# Mutations in a minibinder against an archaeal isochorismatase-like protein

The binder covered a surface of strands and loops on an isochorismatase-like domain-containing protein from unclassified Candidatus Hadarchaeia. There, a phenylalanine and a leucine lay among serines, histidines and arginines, faced by helices 3 and 4 of the 88-residue minibinder. All structures and outcomes described here were computed, and none was tested experimentally.

Target sequence: MVRIDGTSFGSITVDGKHYLHDVWILADGSIRRRNRNHEFTLNEFDFLLKGKPELVIVGTGQSGCVEVDKEASELAVKQGVKIIDEITPDALKQYNEEANAGRKVAGAFHVTC

Starting binder sequence: SKELLMMKILERNIKIIEEIIANSEELRRLFKELIEKAGDYDDSEVVAIFKKIFEKVLAIAQKKYGKKGVPAEELWKAFYELFMERKQ

In silico complex, binder last:
Amino acid sequence: MVRIDGTSFGSITVDGKHYLHDVWILADGSIRRRNRNHEFTLNEFDFLLKGKPELVIVGTGQSGCVEVDKEASELAVKQGVKIIDEITPDALKQYNEEANAGRKVAGAFHVTC
Amino acid sequence: SKELLMMKILERNIKIIEEIIANSEELRRLFKELIEKAGDYDDSEVVAIFKKIFEKVLAIAQKKYGKKGVPAEELWKAFYELFMERKQ
Repeated sequence: MVRIDGTSFGSITVDGKHYLHDVWILADGSIRRRNRNHEFTLNEFDFLLKGKPELVIVGTGQSGCVEVDKEASELAVKQGVKIIDEITPDALKQYNEEANAGRKVAGAFHVTC
Repeated sequence: SKELLMMKILERNIKIIEEIIANSEELRRLFKELIEKAGDYDDSEVVAIFKKIFEKVLAIAQKKYGKKGVPAEELWKAFYELFMERKQ
């Protein structure tokens, strides 16, 4: 079970490991590098959907710089997969709550602004 | 064209970082220590040294170029790429 331990400007700690960049947490629990982007794009959402998550959490940065593309939101509705976007400090709490509840969760976490 | 501009900004910011480090005996020592200890960046000591250098470099860079001239997240990205290149 994946747990996000904390975040600060430029970093996020997952299962005791420090990452100095944006991360994806895939539905299978694997951690991948996310390239910095202030958009959560349709292509990014399609990629995360491959793991068949029940929901996708988007950490929008410490100050909320990431916007979820309209096309990604529309696909979420069509696929029945909820997107929850929050500033990254709040998004990590939501991720831990949903994962602890036994839900299959994927996430994209922006760690700078 | 957008990708080319982002690459040029990254390269410019890396050069700014390299100049700042090169012109400070303290930062040269800290960066050398960072690279020597960098086997796996999930080591909390390595992360602490990385952040310490970044804070000092950011302050110097933004004093010279302003916050808009060198946004913190652009400089963080540049420093991370420099670190990853040098720890190899």

Each mutant was made from the running best, initially the starting binder, and compared with it. All mutations were in the binder.

## p.Tyr80Glu

Far weaker binding was computed for p.Tyr80Glu. Tyr80, in helix 4, had rested against target Leu20, His21 and Arg33, and the mutant could not be placed reliably on the target. Any attraction between glutamate and Arg33 apparently failed to make up for the lost ring.

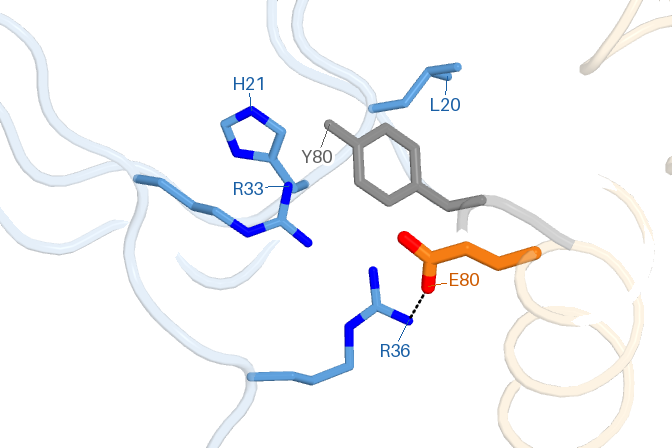
Close-up of p.Tyr80Glu, with the old side chain in gray, the new one in orange, and target Leu20, His21, Arg33 and Arg36 in blue. In every panel, a dashed line is a polar contact in that particular model; the text counts only contacts that most of the models share.

## p.Tyr80Gln

Carrying p.Tyr80Gln, the binder was predicted to bind far worse than the running best. No dependable complex emerged. Because glutamine is neutral, this pointed to the loss of tyrosine's packing against target Leu20, His21 and Arg33 as the problem it shared with glutamate.

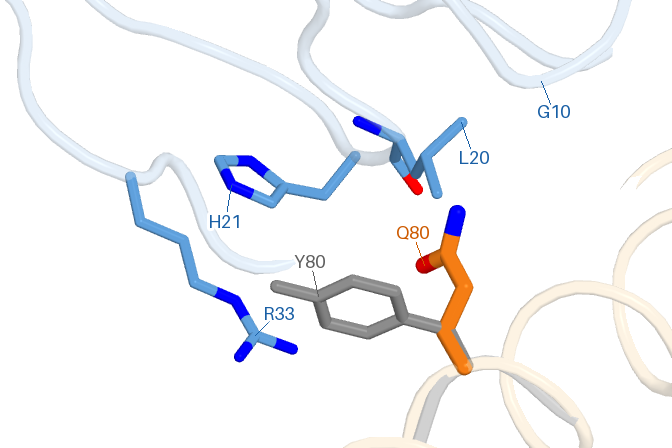
The p.Tyr80Gln mutant overlaid on the earlier pose, with target Gly10, Leu20, His21 and Arg33.

## p.Phe50Gln/p.Phe54Leu/p.Glu81Val

Together, p.Phe50Gln/p.Phe54Leu/p.Glu81Val appeared to leave predicted affinity far lower. In helix 3, Phe50 had met target Leu20 and Phe54 had met target Phe9, while Glu81 in helix 4 had formed a salt bridge with target Arg33. The mutant's position was uncertain, and the loss could not be assigned to any one mutation.

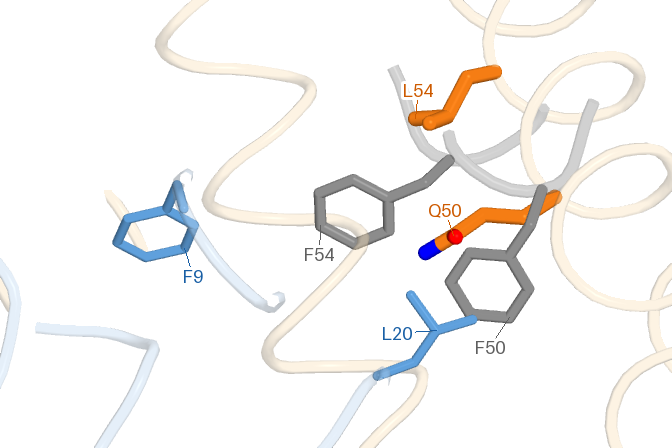
Close-up of p.Phe50Gln/p.Phe54Leu with target Phe9 and Leu20.

## p.Val47Ala

The p.Val47Ala mutant was expected to be far less able to bind the target. Val47, in helix 3, had fitted against target His18 and Leu20, and no convincing binding mode remained. Alanine was probably too short to fill that space.

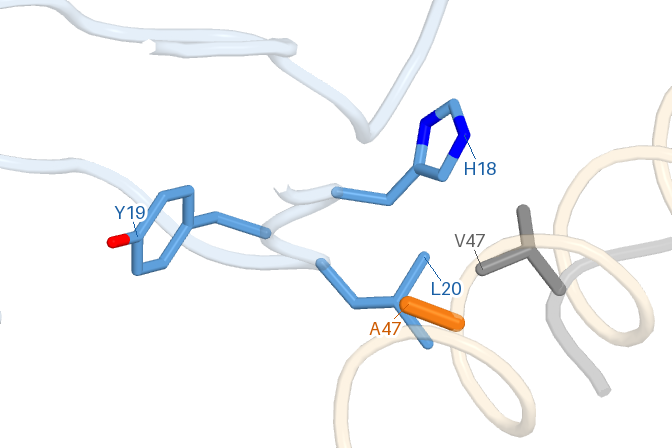
Close-up of p.Val47Ala with target His18, Tyr19 and Leu20.

## p.Glu73Lys

For p.Glu73Lys, predicted affinity was sharply down. Glu73, in helix 4, had lain against target Arg36, Thr112 and Cys113, with a salt bridge to Arg36 and hydrogen bonds to target His38, His110, Thr112 and the Cys113 backbone. Lysine reverses the charge and cannot accept such bonds, which may explain why the mutant found no clear position.

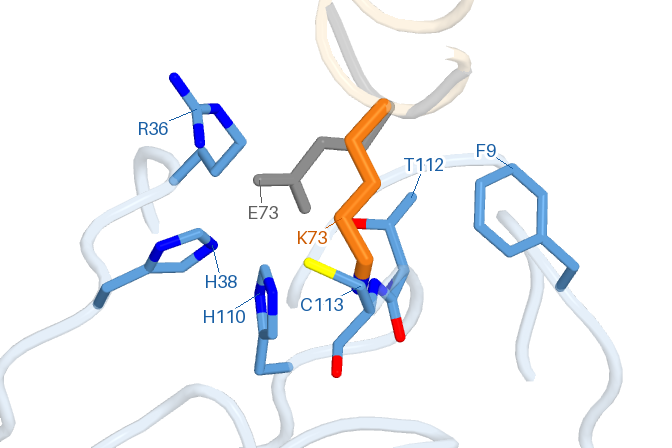
The p.Glu73Lys mutant overlaid on the earlier pose, with target Phe9, Arg36, His38, His110, Thr112 and Cys113.

## p.Asp42Gly/p.Lys51Glu/p.Glu74Asp

Calculation gave much weaker binding for p.Asp42Gly/p.Lys51Glu/p.Glu74Asp. The binder's loop residue Asp42 had grazed target Lys17 and His18, Lys51 in helix 3 had hydrogen-bonded to target Ser8 and Ser11, and Glu74 in helix 4 had paired with target Arg36. The mutant complex was unreliable. Added loop flexibility, the lost hydrogen-bond donor and the shortened acid could each have contributed.

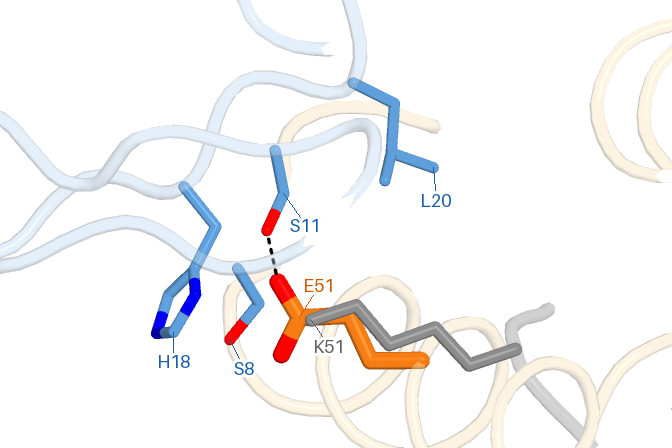
Close-up of p.Lys51Glu with target Ser8, Ser11, His18 and Leu20.

## p.Glu73Leu

With p.Glu73Leu, the binder was modelled as binding far worse than the running best. Leucine could not reproduce glutamate's polar bonds around target Arg36, His38, His110 and Thr112, and no secure placement was found. Alongside the lysine result, this suggested that the site needed the carboxylate itself.

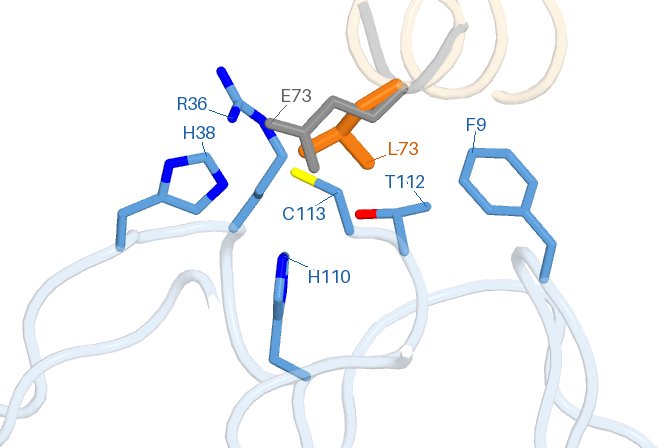
The p.Glu73Leu mutant overlaid on the earlier pose, with target Phe9, Arg36, His38, His110, Thr112 and Cys113.

## p.Ser44Gln/p.Ala72Met/p.Glu74Tyr

The combination p.Ser44Gln/p.Ala72Met/p.Glu74Tyr seemed to leave computed affinity much lower. Ser44 in helix 3 had brushed target His18; in helix 4, Ala72 had sat against target Phe9 and Glu74 had bridged to target Arg36. The larger side chains may have crowded the interface, and a charge pair was removed, but the ill-defined complex could not separate these effects.

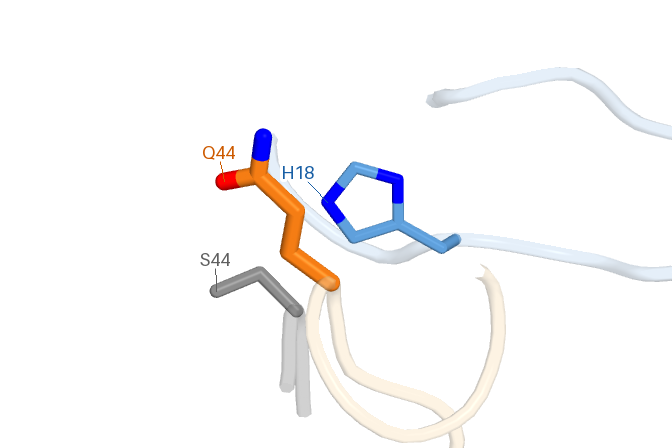
Close-up of p.Ser44Gln with target His18.

## p.Tyr80Met

The p.Tyr80Met mutation was predicted to leave the binder far less able to bind. No trustworthy arrangement replaced tyrosine's contacts with target Leu20, His21 and Arg33. A flexible hydrophobic chain was apparently no substitute for the flat phenol ring.

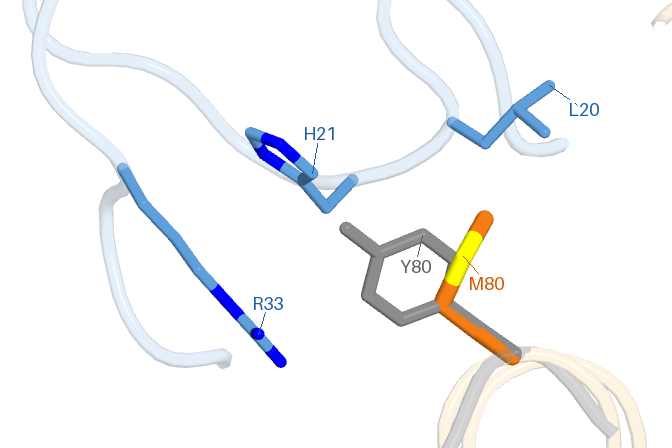
The p.Tyr80Met mutant overlaid on the earlier pose, with target Leu20, His21 and Arg33.

## p.Asp42Tyr

Predicted affinity fell steeply with p.Asp42Tyr. The loop aspartate had only skimmed target Lys17 and His18, so its contacts did not explain so large a loss. The bulky ring may have fitted poorly, although the mutant's placement was too uncertain to tell.

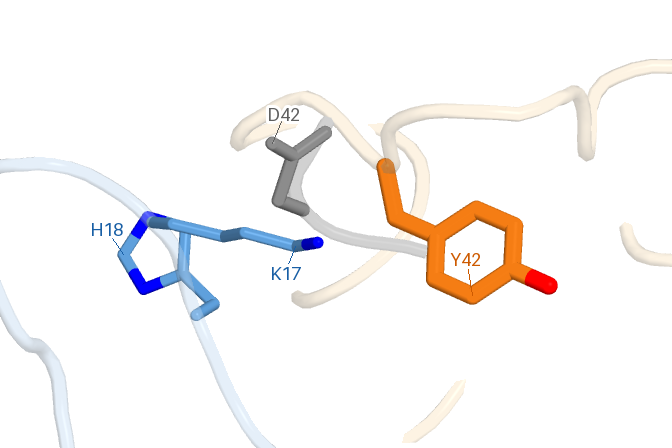
The p.Asp42Tyr mutant overlaid on the earlier pose, with target Lys17 and His18.

## p.Phe50Ile

Far weaker binding was computed for p.Phe50Ile. Binder Phe50 had pressed against target Leu20, and the mutant had no well-defined binding mode. Isoleucine kept the position hydrophobic, so the ring's reach or shape probably mattered, possibly also for the binder's own core.

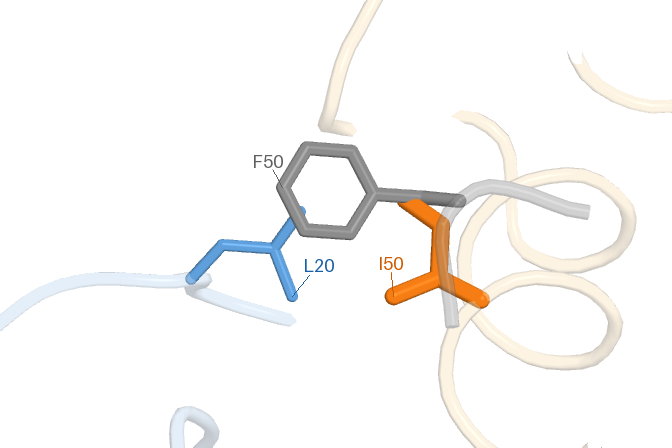
Close-up of p.Phe50Ile with target Leu20.

## p.Trp76Thr

Carrying p.Trp76Thr, the binder was expected to bind far worse than the running best. Trp76, in helix 4, had nestled among target Phe9, Gly10, Leu20 and Thr112, hydrogen-bonding to the backbone of Gly10 and Leu20. Threonine was presumably too small for either role, and no reliable complex was obtained.

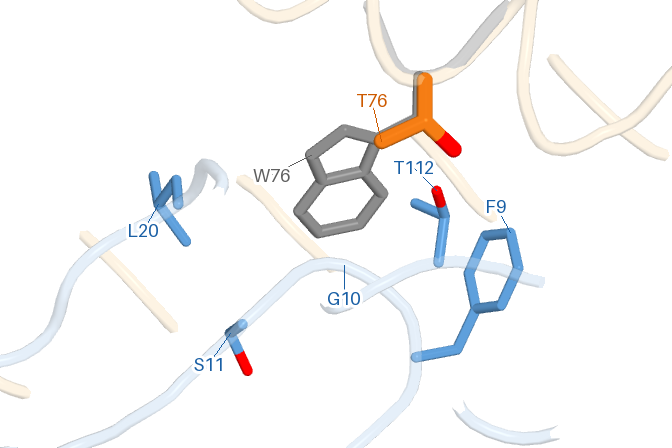
The p.Trp76Thr mutant overlaid on the earlier pose, with target Phe9, Gly10, Ser11, Leu20 and Thr112.

## p.Tyr80Trp

It appeared that p.Tyr80Trp left predicted affinity far lower. Whereas tyrosine had fitted against target Leu20, His21 and Arg33, tryptophan gave no settled position. Taken with glutamate, glutamine and methionine, this suggested a need for tyrosine's particular size and shape, or perhaps its hydroxyl.

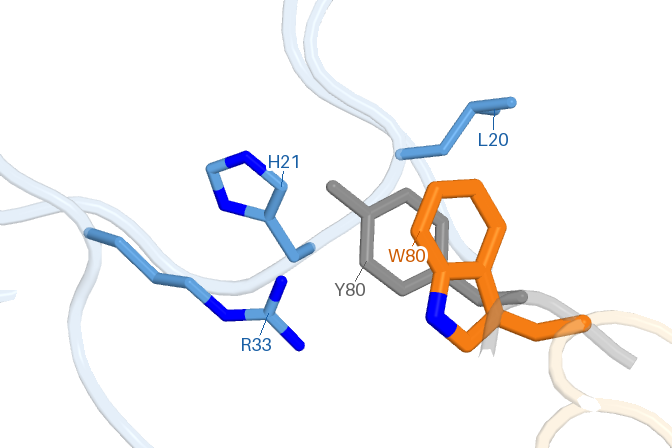
Close-up of p.Tyr80Trp with target Leu20, His21 and Arg33.

## p.Glu55Tyr

For p.Glu55Tyr, predicted affinity was up, and the mutant became the running best. Glu55, in helix 3, had made no lasting contact with the target, whereas tyrosine lightly touched target Phe9. The ring may have extended the nonpolar surroundings of that phenylalanine, though so faint a contact explained the gain only partly.

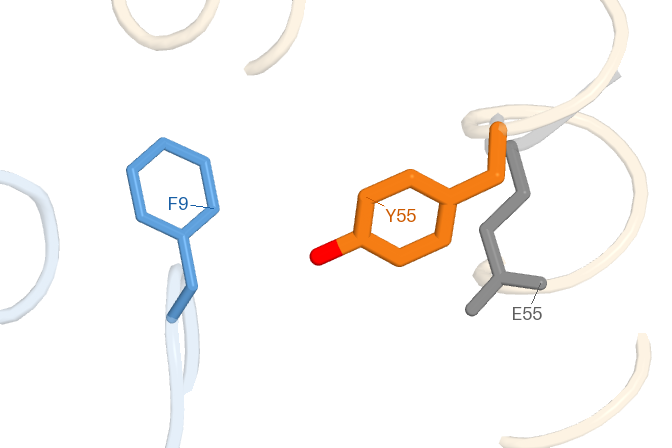
Close-up of p.Glu55Tyr with target Phe9.

## p.Trp76Ile

Much weaker binding was calculated for p.Trp76Ile, made on the binder carrying Tyr55. The indole had spanned target Phe9, Gly10, Leu20 and Thr112, and without it the binder could not be positioned with confidence. Isoleucine is more hydrophobic than threonine, but it likewise lacked the breadth and the ring NH that this site seemed to require.

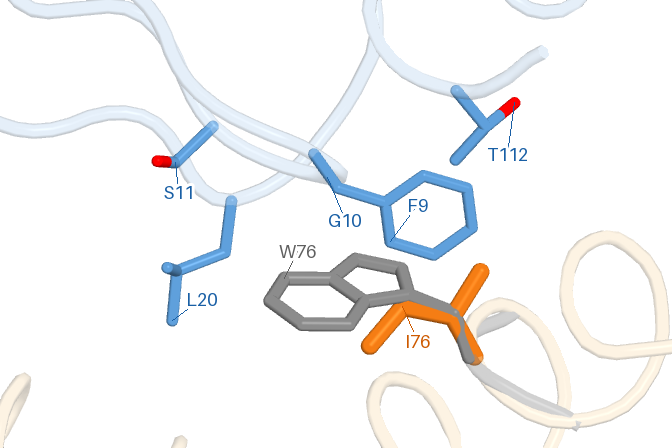
The p.Trp76Ile mutant overlaid on the earlier pose, with target Phe9, Gly10, Ser11, Leu20 and Thr112.

## p.Asp42Ile

With p.Asp42Ile, the binder was predicted to bind far better than the running best, and the mutation was kept alongside Tyr55. Aspartate had made only glancing contact with target Lys17 and His18, whereas isoleucine packed against target Leu20. A branched aliphatic side chain probably helped to bury that leucine in a way the larger tyrosine could not.

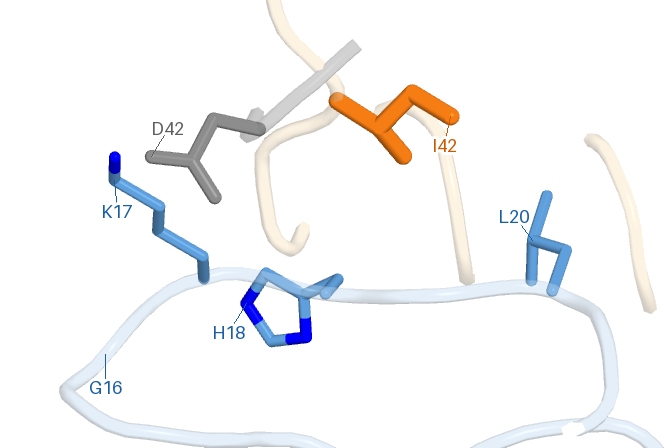
Close-up of p.Asp42Ile with target Gly16, Lys17, His18 and Leu20.

## p.Ile42Gly

The p.Ile42Gly mutant was expected to be far less able to bind, so Ile42 stayed. Packing against target Leu20 gave way to faint contact with target Gly16, Lys17 and His18. Binder Phe54 also lost its packing with target Phe9, as did binder Trp76 with target Thr112, suggesting that isoleucine helped to seat the wider interface.

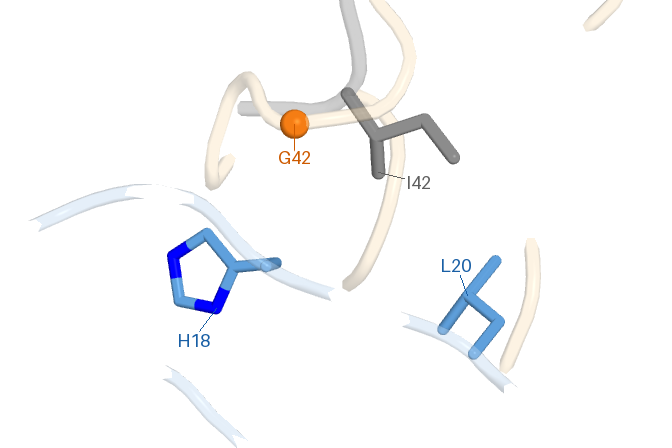
Close-up of p.Ile42Gly with target His18 and Leu20.

## p.Tyr41Glu/p.Asp43Ser/p.Lys77Asp

Predicted affinity rose with p.Tyr41Glu/p.Asp43Ser/p.Lys77Asp, and all three mutations were carried forward. Neither Tyr41 nor Lys77 had contacted the target consistently in the running best. In the binder's loop, Glu41 now grazed target Lys17, while Ser43 brushed target His18 as aspartate had. In helix 4, Asp77 formed a salt bridge with target Arg36.

Elsewhere, binder Ile42 gained packing against target His18, and binder Glu73 regained its packing against target Arg36 and its hydrogen bond to the Cys113 backbone. A better charge match to this basic surface was a plausible cause, but none of the mutations was tested alone.

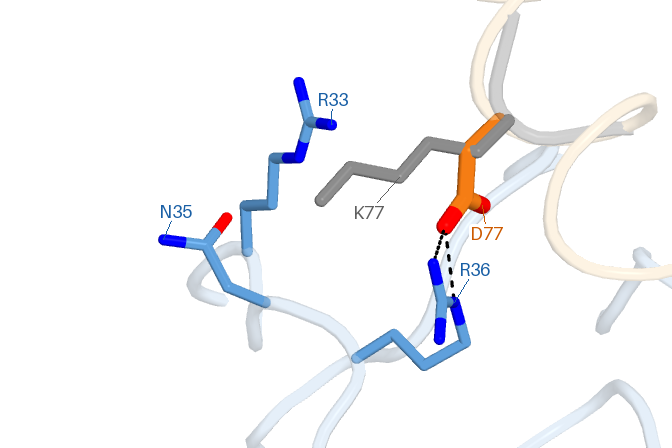
Close-up of p.Lys77Asp with target Arg33, Asn35 and Arg36.

## p.Phe83Tyr

Essentially unaltered binding was computed for p.Phe83Tyr, which was not retained. Phe83, in helix 4, had only just reached target Leu20, and tyrosine made no persistent contact. The position was probably too peripheral for an added hydroxyl to matter.

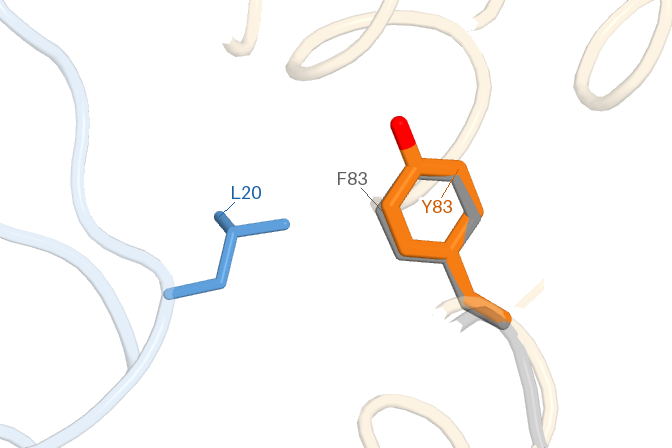
Close-up of p.Phe83Tyr with target Leu20.

## The final design and the target's preferences

The best design overall carried p.Tyr41Glu/p.Asp42Ile/p.Asp43Ser/p.Glu55Tyr/p.Lys77Asp. It was predicted to bind far better than the starting binder, and its interface was modelled with confidence.

Final binder sequence: SKELLMMKILERNIKIIEEIIANSEELRRLFKELIEKAGDEISSEVVAIFKKIFYKVLAIAQKKYGKKGVPAEELWDAFYELFMERKQ

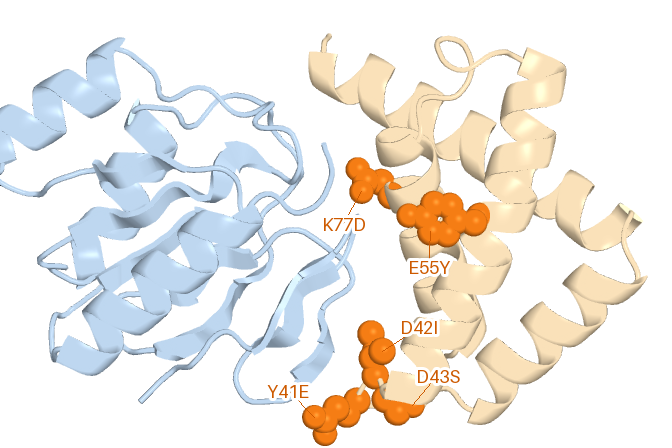
The whole final complex, with the target in pale blue, the binder in pale orange and the side chains that differ from the start as orange spheres.

The predictions favored closely fitted hydrophobic cover over target Leu20 and Phe9. On the binder, this meant branched aliphatic side chains at Ile42 and Val47, and specific aromatic ones at Phe50, Trp76 and Tyr80, with Trp76 also bonding to the target backbone. Tyrosine was preferred to glutamate at position 55, at the edge of this patch. Binder Phe54 and Ala72 covered target Phe9, although they were changed only in combinations.

On the polar side, the predictions favored keeping binder Glu73, whose carboxylate engaged target His38, His110, Thr112 and Cys113. The best design also placed the acids Asp77 and Glu81 opposite target Arg36 and Arg33, respectively. Its Lys51 hydrogen-bonded to target Ser8 and Ser11, and its Ser44 to target His18. The individual value of these supporting contacts was not isolated.

The predictions disfavored shrinking binder Val47 or Trp76, replacing Glu73 with a basic or nonpolar residue, and putting glycine or tyrosine at position 42. Even isoleucine for Phe50 and tryptophan for Tyr80 were computed to be very costly, suggesting that this surface required the shape of a side chain to match as well as its chemistry.